Substitutions in a minibinder against a creatinase N-terminal domain-containing protein

The target is a creatinase N-terminal domain-containing protein from unclassified Alphaproteobacteria, possibly a single domain of it: MCEVGHNRALVVFSGQTDLWWLRFLKRDFRHCFVVICSQDRWVVIDPMLHFWEVSIPDVSAESDLAGWFTGQGLKVVETEIISPARRCYPPIFLSCVEVVKRILGVHRPFIITPAQLYRYLQKN

The site comprises a strand with an exposed edge, an adjoining hydrophobic surface and the surrounding loops. The starting binder has 63 residues: QSLRERFLIRIFLKDSPEEQELIRNILYEILPRVFSDDGEYEVIALVPKRGGTLFPKVFIHRQ

Predicted starting complex, target first:
């Protein structure tokens, strides 16, 4: 439901990666991206190593996009974007997990891998 | 003076001013969350042209 508040999001986890060192991670949790609900549409923000991909699927926010991702075999968590104070971050790698955490307002420095983020979002 | 801060965002734009504005508004909200307040960046959208070639366009310029 994409209503007033504009803070609803999906976090999608994938085993697909072009980065060899991520193949040491769990099969389904090598990459993550976020889908933001805004103005009755979904906006996909997919952080890659050297660029982001941004797109708007041809579906309304009322469609079961989470079910569609789950039907493709992906792990999905529905969550909310926390209204965050922005912070001064140390100059470090902007992994997919770090990008998603910053978009969501999840300020948990020990969440480093997609599997850790998945477990955190499942509990909160 | 460095031009190092040309951050690339590949945006799959449709011929829809409404969708282009939605993406712009979302990016204006979230980019400051990801990059520090002291950062300078330009968002360069890659627009598919007829024939499949991506064409870079400046989409967002932050001061």
């Amino acid at each position: 439901m994409c209503e007033v508040g504009h803070n609803r999001a999906l976090v999608v986890f994938s085993g697909q990666t072009d980065l060899w060192w991520l193949r040491f991670l769990k099969r389904d949790f090598r990459h993550c991206f976020v889908v933001i609900c805004s103005q009755d549409r979904w906006v996909v923000i997919d952080p890659m190593l050297h660029f982001w991909e941004v797109s708007i699927p041809d579906v309304s926010a009322e469609s079961d996009l989470a079910g569609w991702f789950t039907g493709q075999g992906l792990k999905v968590v529905e969550t909310e974007i926390i209204s965050p104070a922005r912070r001064c971050y140390p100059p470090i790698f902007l992994s997919c997990v770090e990008v998603v955490k910053r978009i969501l307002g999840v300020h948990r420095p020990f969440i480093i891998t997609p599997a850790q983020l998945y477990r955190y979002l499942q509990k909160n | 003076q460095s031009l190092r801060e040309r951050f690339l965002i590949r945006i799959f734009l449709k011929d829809s001013p409404e969708e282009q504005e939605l993406i712009r508004n979302i990016l204006y909200e979230i980019l400051p969350r990801v990059f520090s307040d002291d950062g300078e960046y330009e968002v360069i959208a890659l627009v598919p042209k007829r024939g499949g070639t991506l064409f870079p366009k400046v989409f967002i310029h932050r001061q």

Initially, the binder's first strand pairs with the backbone of target W52 and V54, while its helix covers target V43, I45, I56 and I103. None of these binders has been made or tested; all structures and binding effects are predictions.

The first variant carries P56V, and its predicted target engagement is comparable to that of the start, which remains the running best. Neither proline nor valine at this third-strand position keeps a contact with the target.

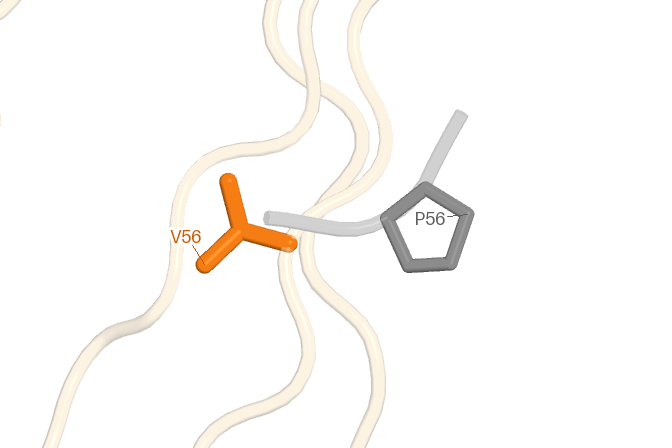
P56V, with the old side chain gray and the new orange; target residues, blue in close-ups, are too distant to appear. Throughout, dashed lines are the polar contacts of just the one model drawn; some don't hold up in repeat predictions, and the text doesn't count them.

Introducing P48E is predicted to leave binding intact. This second-strand position makes no lasting target contact with either side chain, so the new charge has no evident partner. The substitution is not kept.

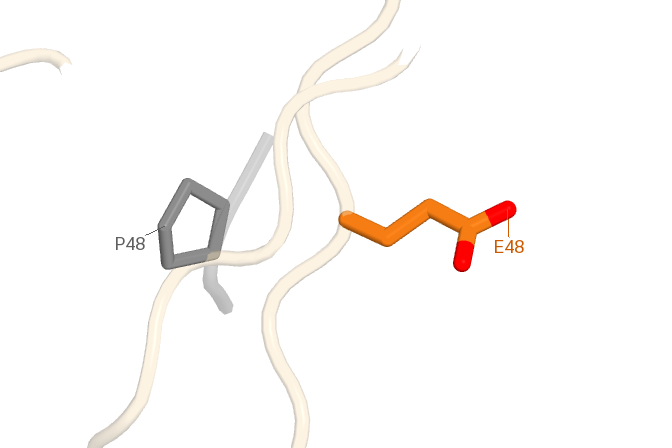
P48E, with no target residue near enough to draw.

With E19D, the binder is expected to bind equally well. The shorter acid in the helix still forms a salt bridge with target R41 and rests against target I56. The running best is unchanged.

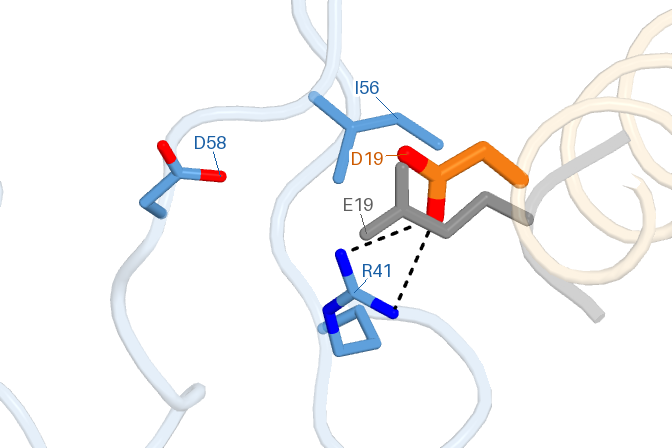
E19D beside target R41, I56 and D58.

The binder with F12K matches the running best in prediction and is set aside. Lysine gives up the ring's packing against target E53 but keeps contact with target S55 and the first-strand backbone hydrogen bond to target V54, suggesting the ring is dispensable.

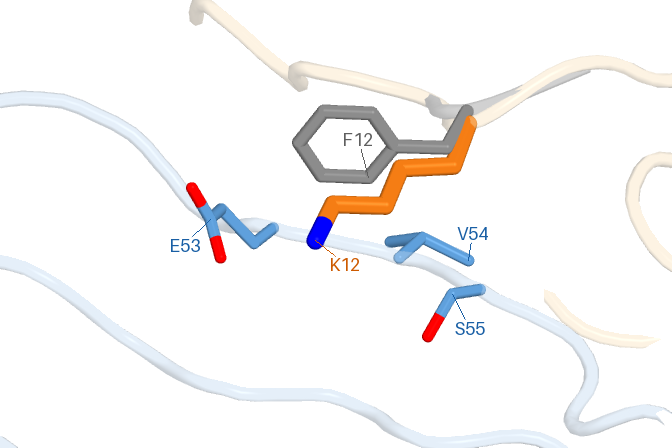
F12K beside target E53, V54 and S55.

Modelling places I30W level with the running best. The larger helix side chain keeps target I103 and trades target I45 for I36 and I81. The pose shifts, with gains and losses elsewhere that may cancel, and isoleucine stays.

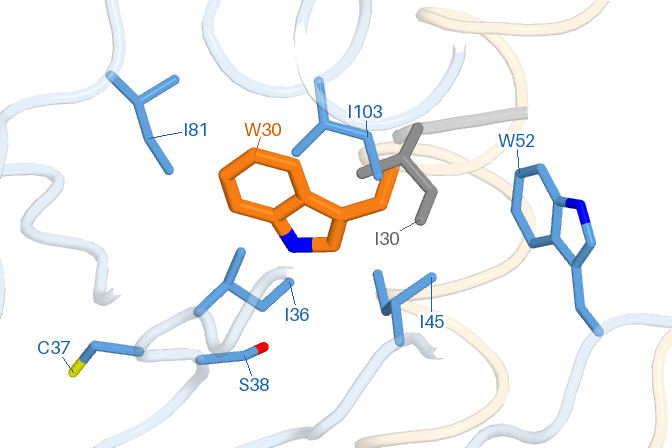
I30W among target I36, I45, W52, I81 and I103.

I11G is predicted to be a large improvement and becomes the running best. The first-strand isoleucine only grazes target V54, and glycine has no persistent contact, but the pose changes. Binder L8 and I9 release target W52, binder P56 in the third strand pairs with the backbone of target V54, and binder I30 reaches target W52. Removing the side chain plausibly lets a different strand take the target's edge.

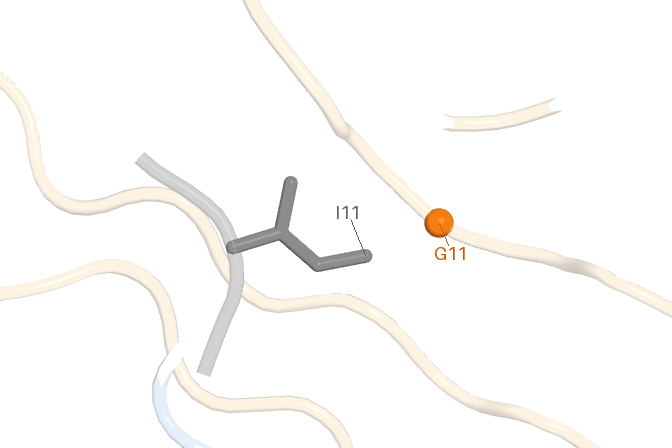
I11G, with no target residue within drawing range.

For S36P, computed target engagement improves, and the substitution is carried forward. The loop serine hydrogen-bonds to the backbone of target R87 and Y89, whereas proline only brushes target R86 and R102. These contacts do not explain the gain; proline may help by stiffening the loop.

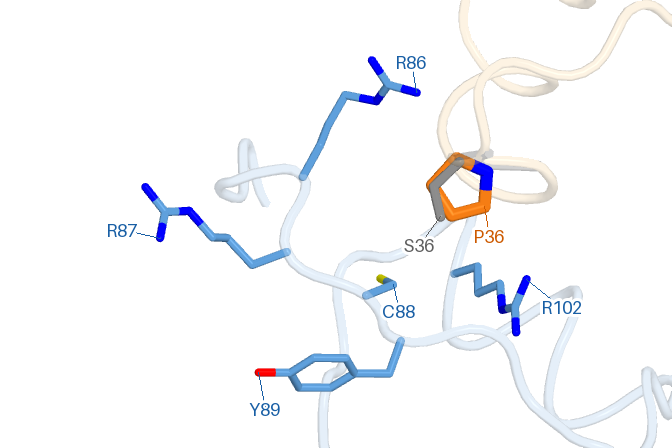
S36P near target R86, R87, Y89 and R102.

Introducing the reversion G11I is predicted to lower binding sharply, so glycine stays. Binder L8 and I9 regain target W52, while binder P56 loses its pairing with target V54 and binder K57 leaves target F51. This supports the inference that position 11 governs which strand meets the target.

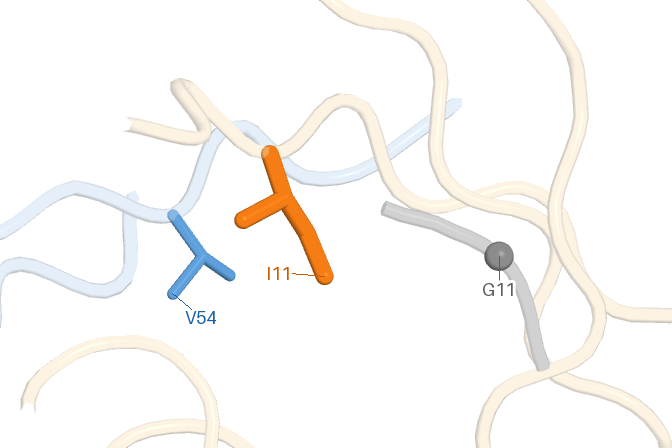
G11I beside target V54.

If P48E, P56V and K57R are made together, the binder is expected to bind better, and this variant becomes the running best. Binder E48 stays off the interface. In the third strand, V56 adds side-chain packing to its backbone bond with target V54, and R57 keeps target F51 while adding a salt bridge to target E53. The helix gains contacts at target S38 and Q39 but loses its salt bridge to target R41. No single substitution can take the credit, since the earlier P48E and P56V variants had a different strand pairing.

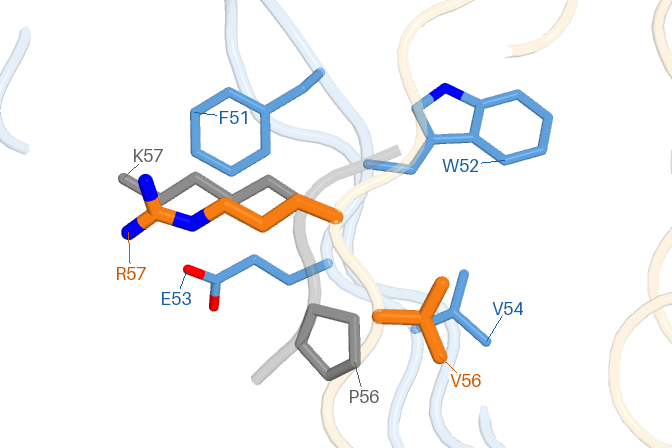
P56V and K57R along target F51, W52, E53 and V54.

The binder with L54F matches the running best in modelled binding and is not adopted. Both third-strand residues bond to the backbone of target I56 and pack against it, so either hydrophobic side chain seems adequate.

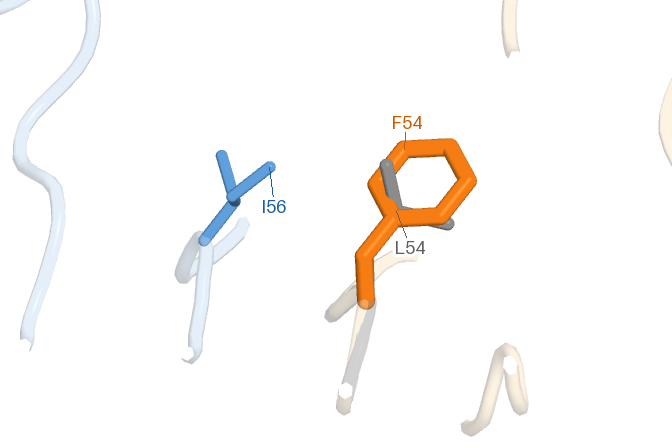
L54F beside target I56.

Prediction places E29Q level with the running best. The amide, like the acid, hydrogen-bonds from the helix to target S38, suggesting that the charge is unnecessary. Glutamate stays.

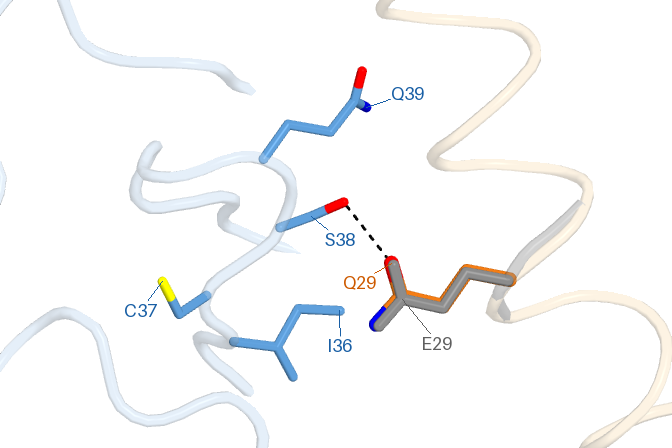
E29Q near target S38 and Q39.

F59E is computed to be a wash and is not kept. The third-strand ring lies against target F51, while glutamate only skims target H50 and F51. Binder R57 also loses its salt bridge to target E53, at no apparent net cost.

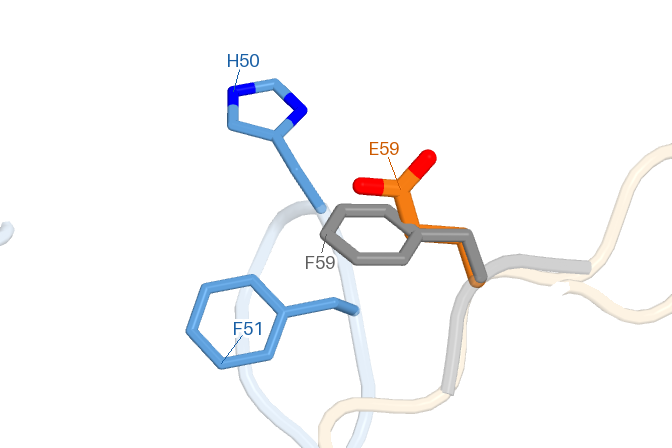
F59E beside target H50 and F51.

With I30K, L31F and P36A, predicted engagement is greatly reduced, and the set is discarded. In the helix, K30 leaves target I45 and W52 for a hydrogen bond to the backbone of target I103, and F31 extends from target W52 onto V99, R102 and I103. Binder A36 loses the packing that proline now has against target R87 and Y89, and the pose shifts. A charge on a hydrophobic surface may be costly, but its effect is not isolated.

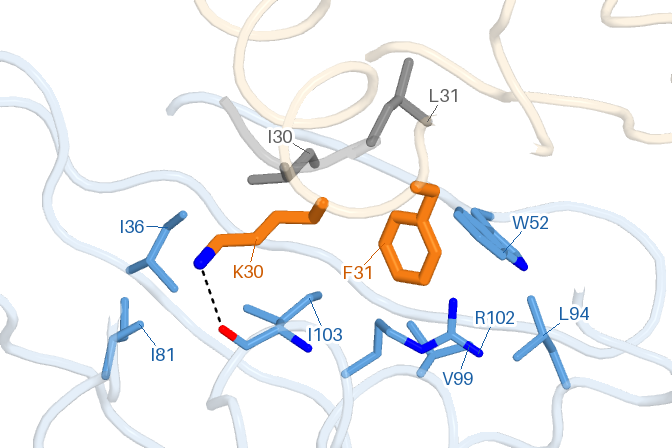
I30K and L31F among target W52, V99, R102 and I103.

Introducing R57W is predicted to weaken binding greatly, so arginine stays. Tryptophan keeps neither the packing against target F51 nor the salt bridge to target E53. Because the F59E variant tolerates losing that bridge, charge pairing alone is unlikely to explain the drop; a long, flexible side chain may also fit here better than a bulky ring.

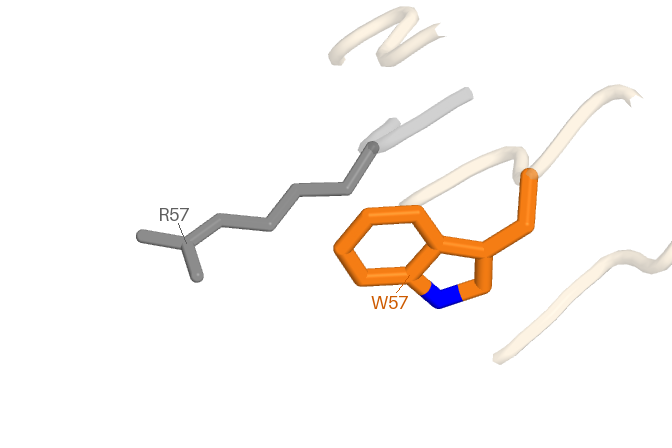
R57W, with no target residue close enough to show.

If F12K, F55H and V56L are made, the binder is expected to bind equally well, and none is retained. Binder position 12 is now away from the interface. In the third strand, H55 replaces packing against target S55 with a hydrogen bond, and L56 preserves both backbone pairing and packing with target V54.

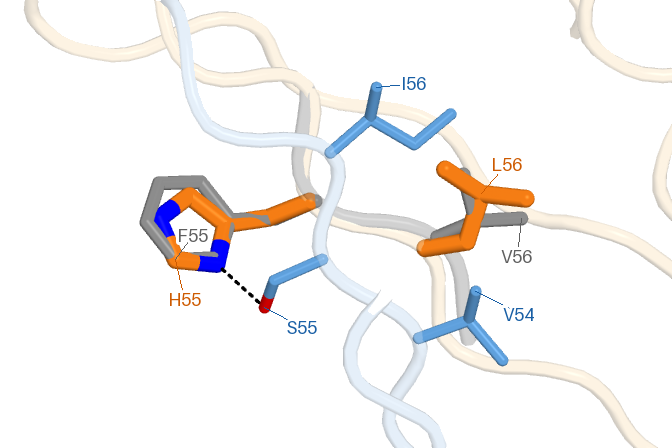
V56L and F55H along target V54, S55 and I56.

The binder with R33V, P36W and R57F falls far short of the running best in prediction and is dropped. In the helix, V33 touches target P84 but cannot replace arginine's hydrogen bonds to the backbone of target I82 and I103. Loop residue W36 of the binder meets target R86 instead of R87 and Y89, and binder F57 keeps target F51 without the salt bridge. The pose shifts, and any of these changes could contribute.

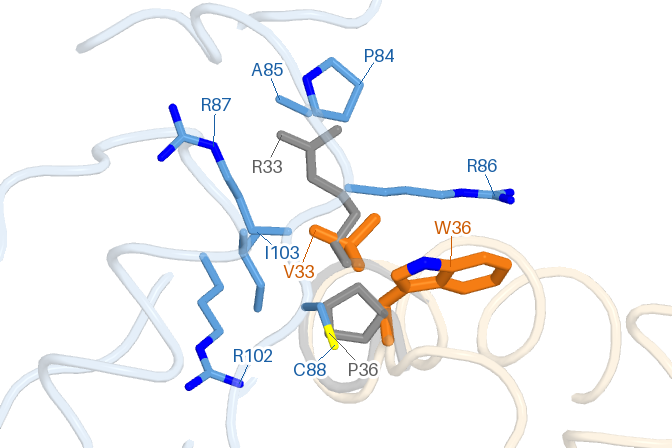
R33V and P36W near target P84, R86, R87 and I103.

Modelling places the combination of I26N, E29Q and V56F below the running best, which stands. In the helix, N26 trades hydrophobic packing on target V43 and I56 for a hydrogen bond to target S38, while binder Q29 moves from that serine to target M1. Binder F56 keeps its contacts with target V54, but binder L54 loses its backbone bond to target I56. Lost packing and lost pairing are both plausible causes.

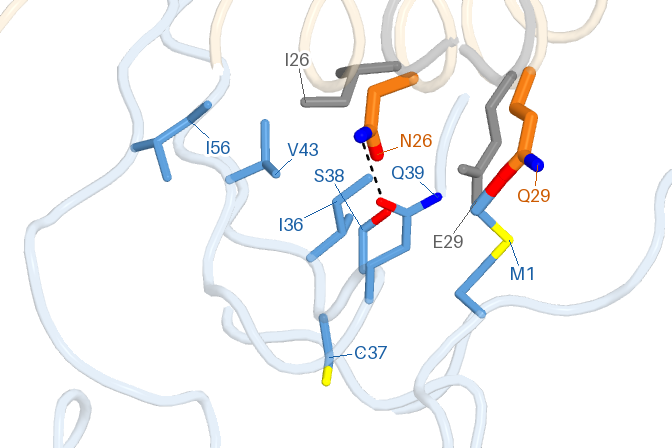
I26N and E29Q near target M1, S38, V43 and I56.

V58G is a predicted setback and is not kept. Glycine preserves the third-strand backbone bond to target W52 but has no side chain to cover target V54, and binder I30 loses target W52. Backbone pairing appears to need hydrophobic support here.

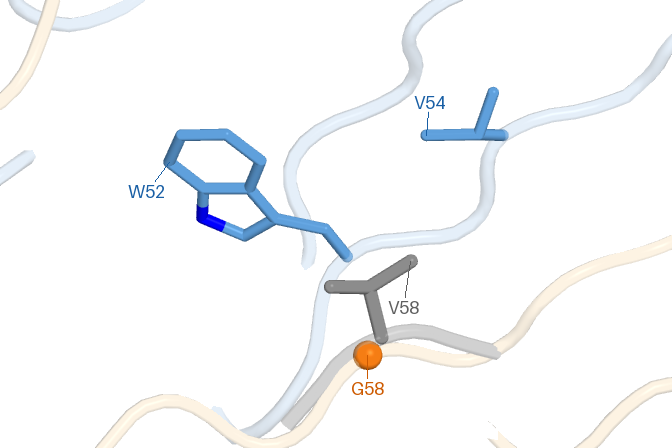
V58G beside target W52 and V54.

The best design overall carries I11G, S36P, P48E, P56V and K57R, has a confidently modelled interface, and is predicted to bind far better than the start: QSLRERFLIRGFLKDSPEEQELIRNILYEILPRVFPDDGEYEVIALVEKRGGTLFVRVFIHRQ

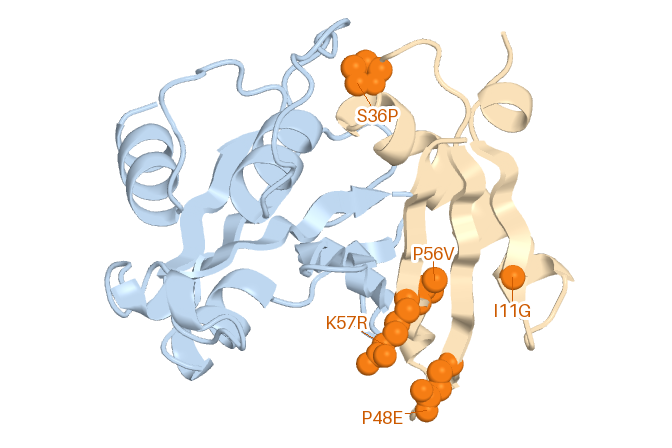
The final complex, with the target pale blue, the binder pale orange and side chains that differ from the start as orange spheres.

The predictions favor a binder whose third strand pairs through positions 54, 56 and 58 with target I56, V54 and W52, supported by hydrophobic side chains. Glycine at binder position 11 appears to permit this arrangement. At binder position 57 they favor a long, basic side chain such as arginine, lying against target F51 within reach of target E53.

In the helix and following loop, the favored design sets hydrophobic I26 against target V43 and I56, and gathers binder I30, L31, V34 and F35 around target W52. Binder R33 donates hydrogen bonds to the target backbone, and proline is preferred to serine at binder position 36. Binder positions 29, 54, 55 and 59 tolerate the alternatives tried. The predictions argue against isoleucine at 11, tryptophan at 57 and glycine at 58. Less certainly, since these changes come only in combinations, they also discourage polar residues at 26 and 30 and the loss of arginine at 33.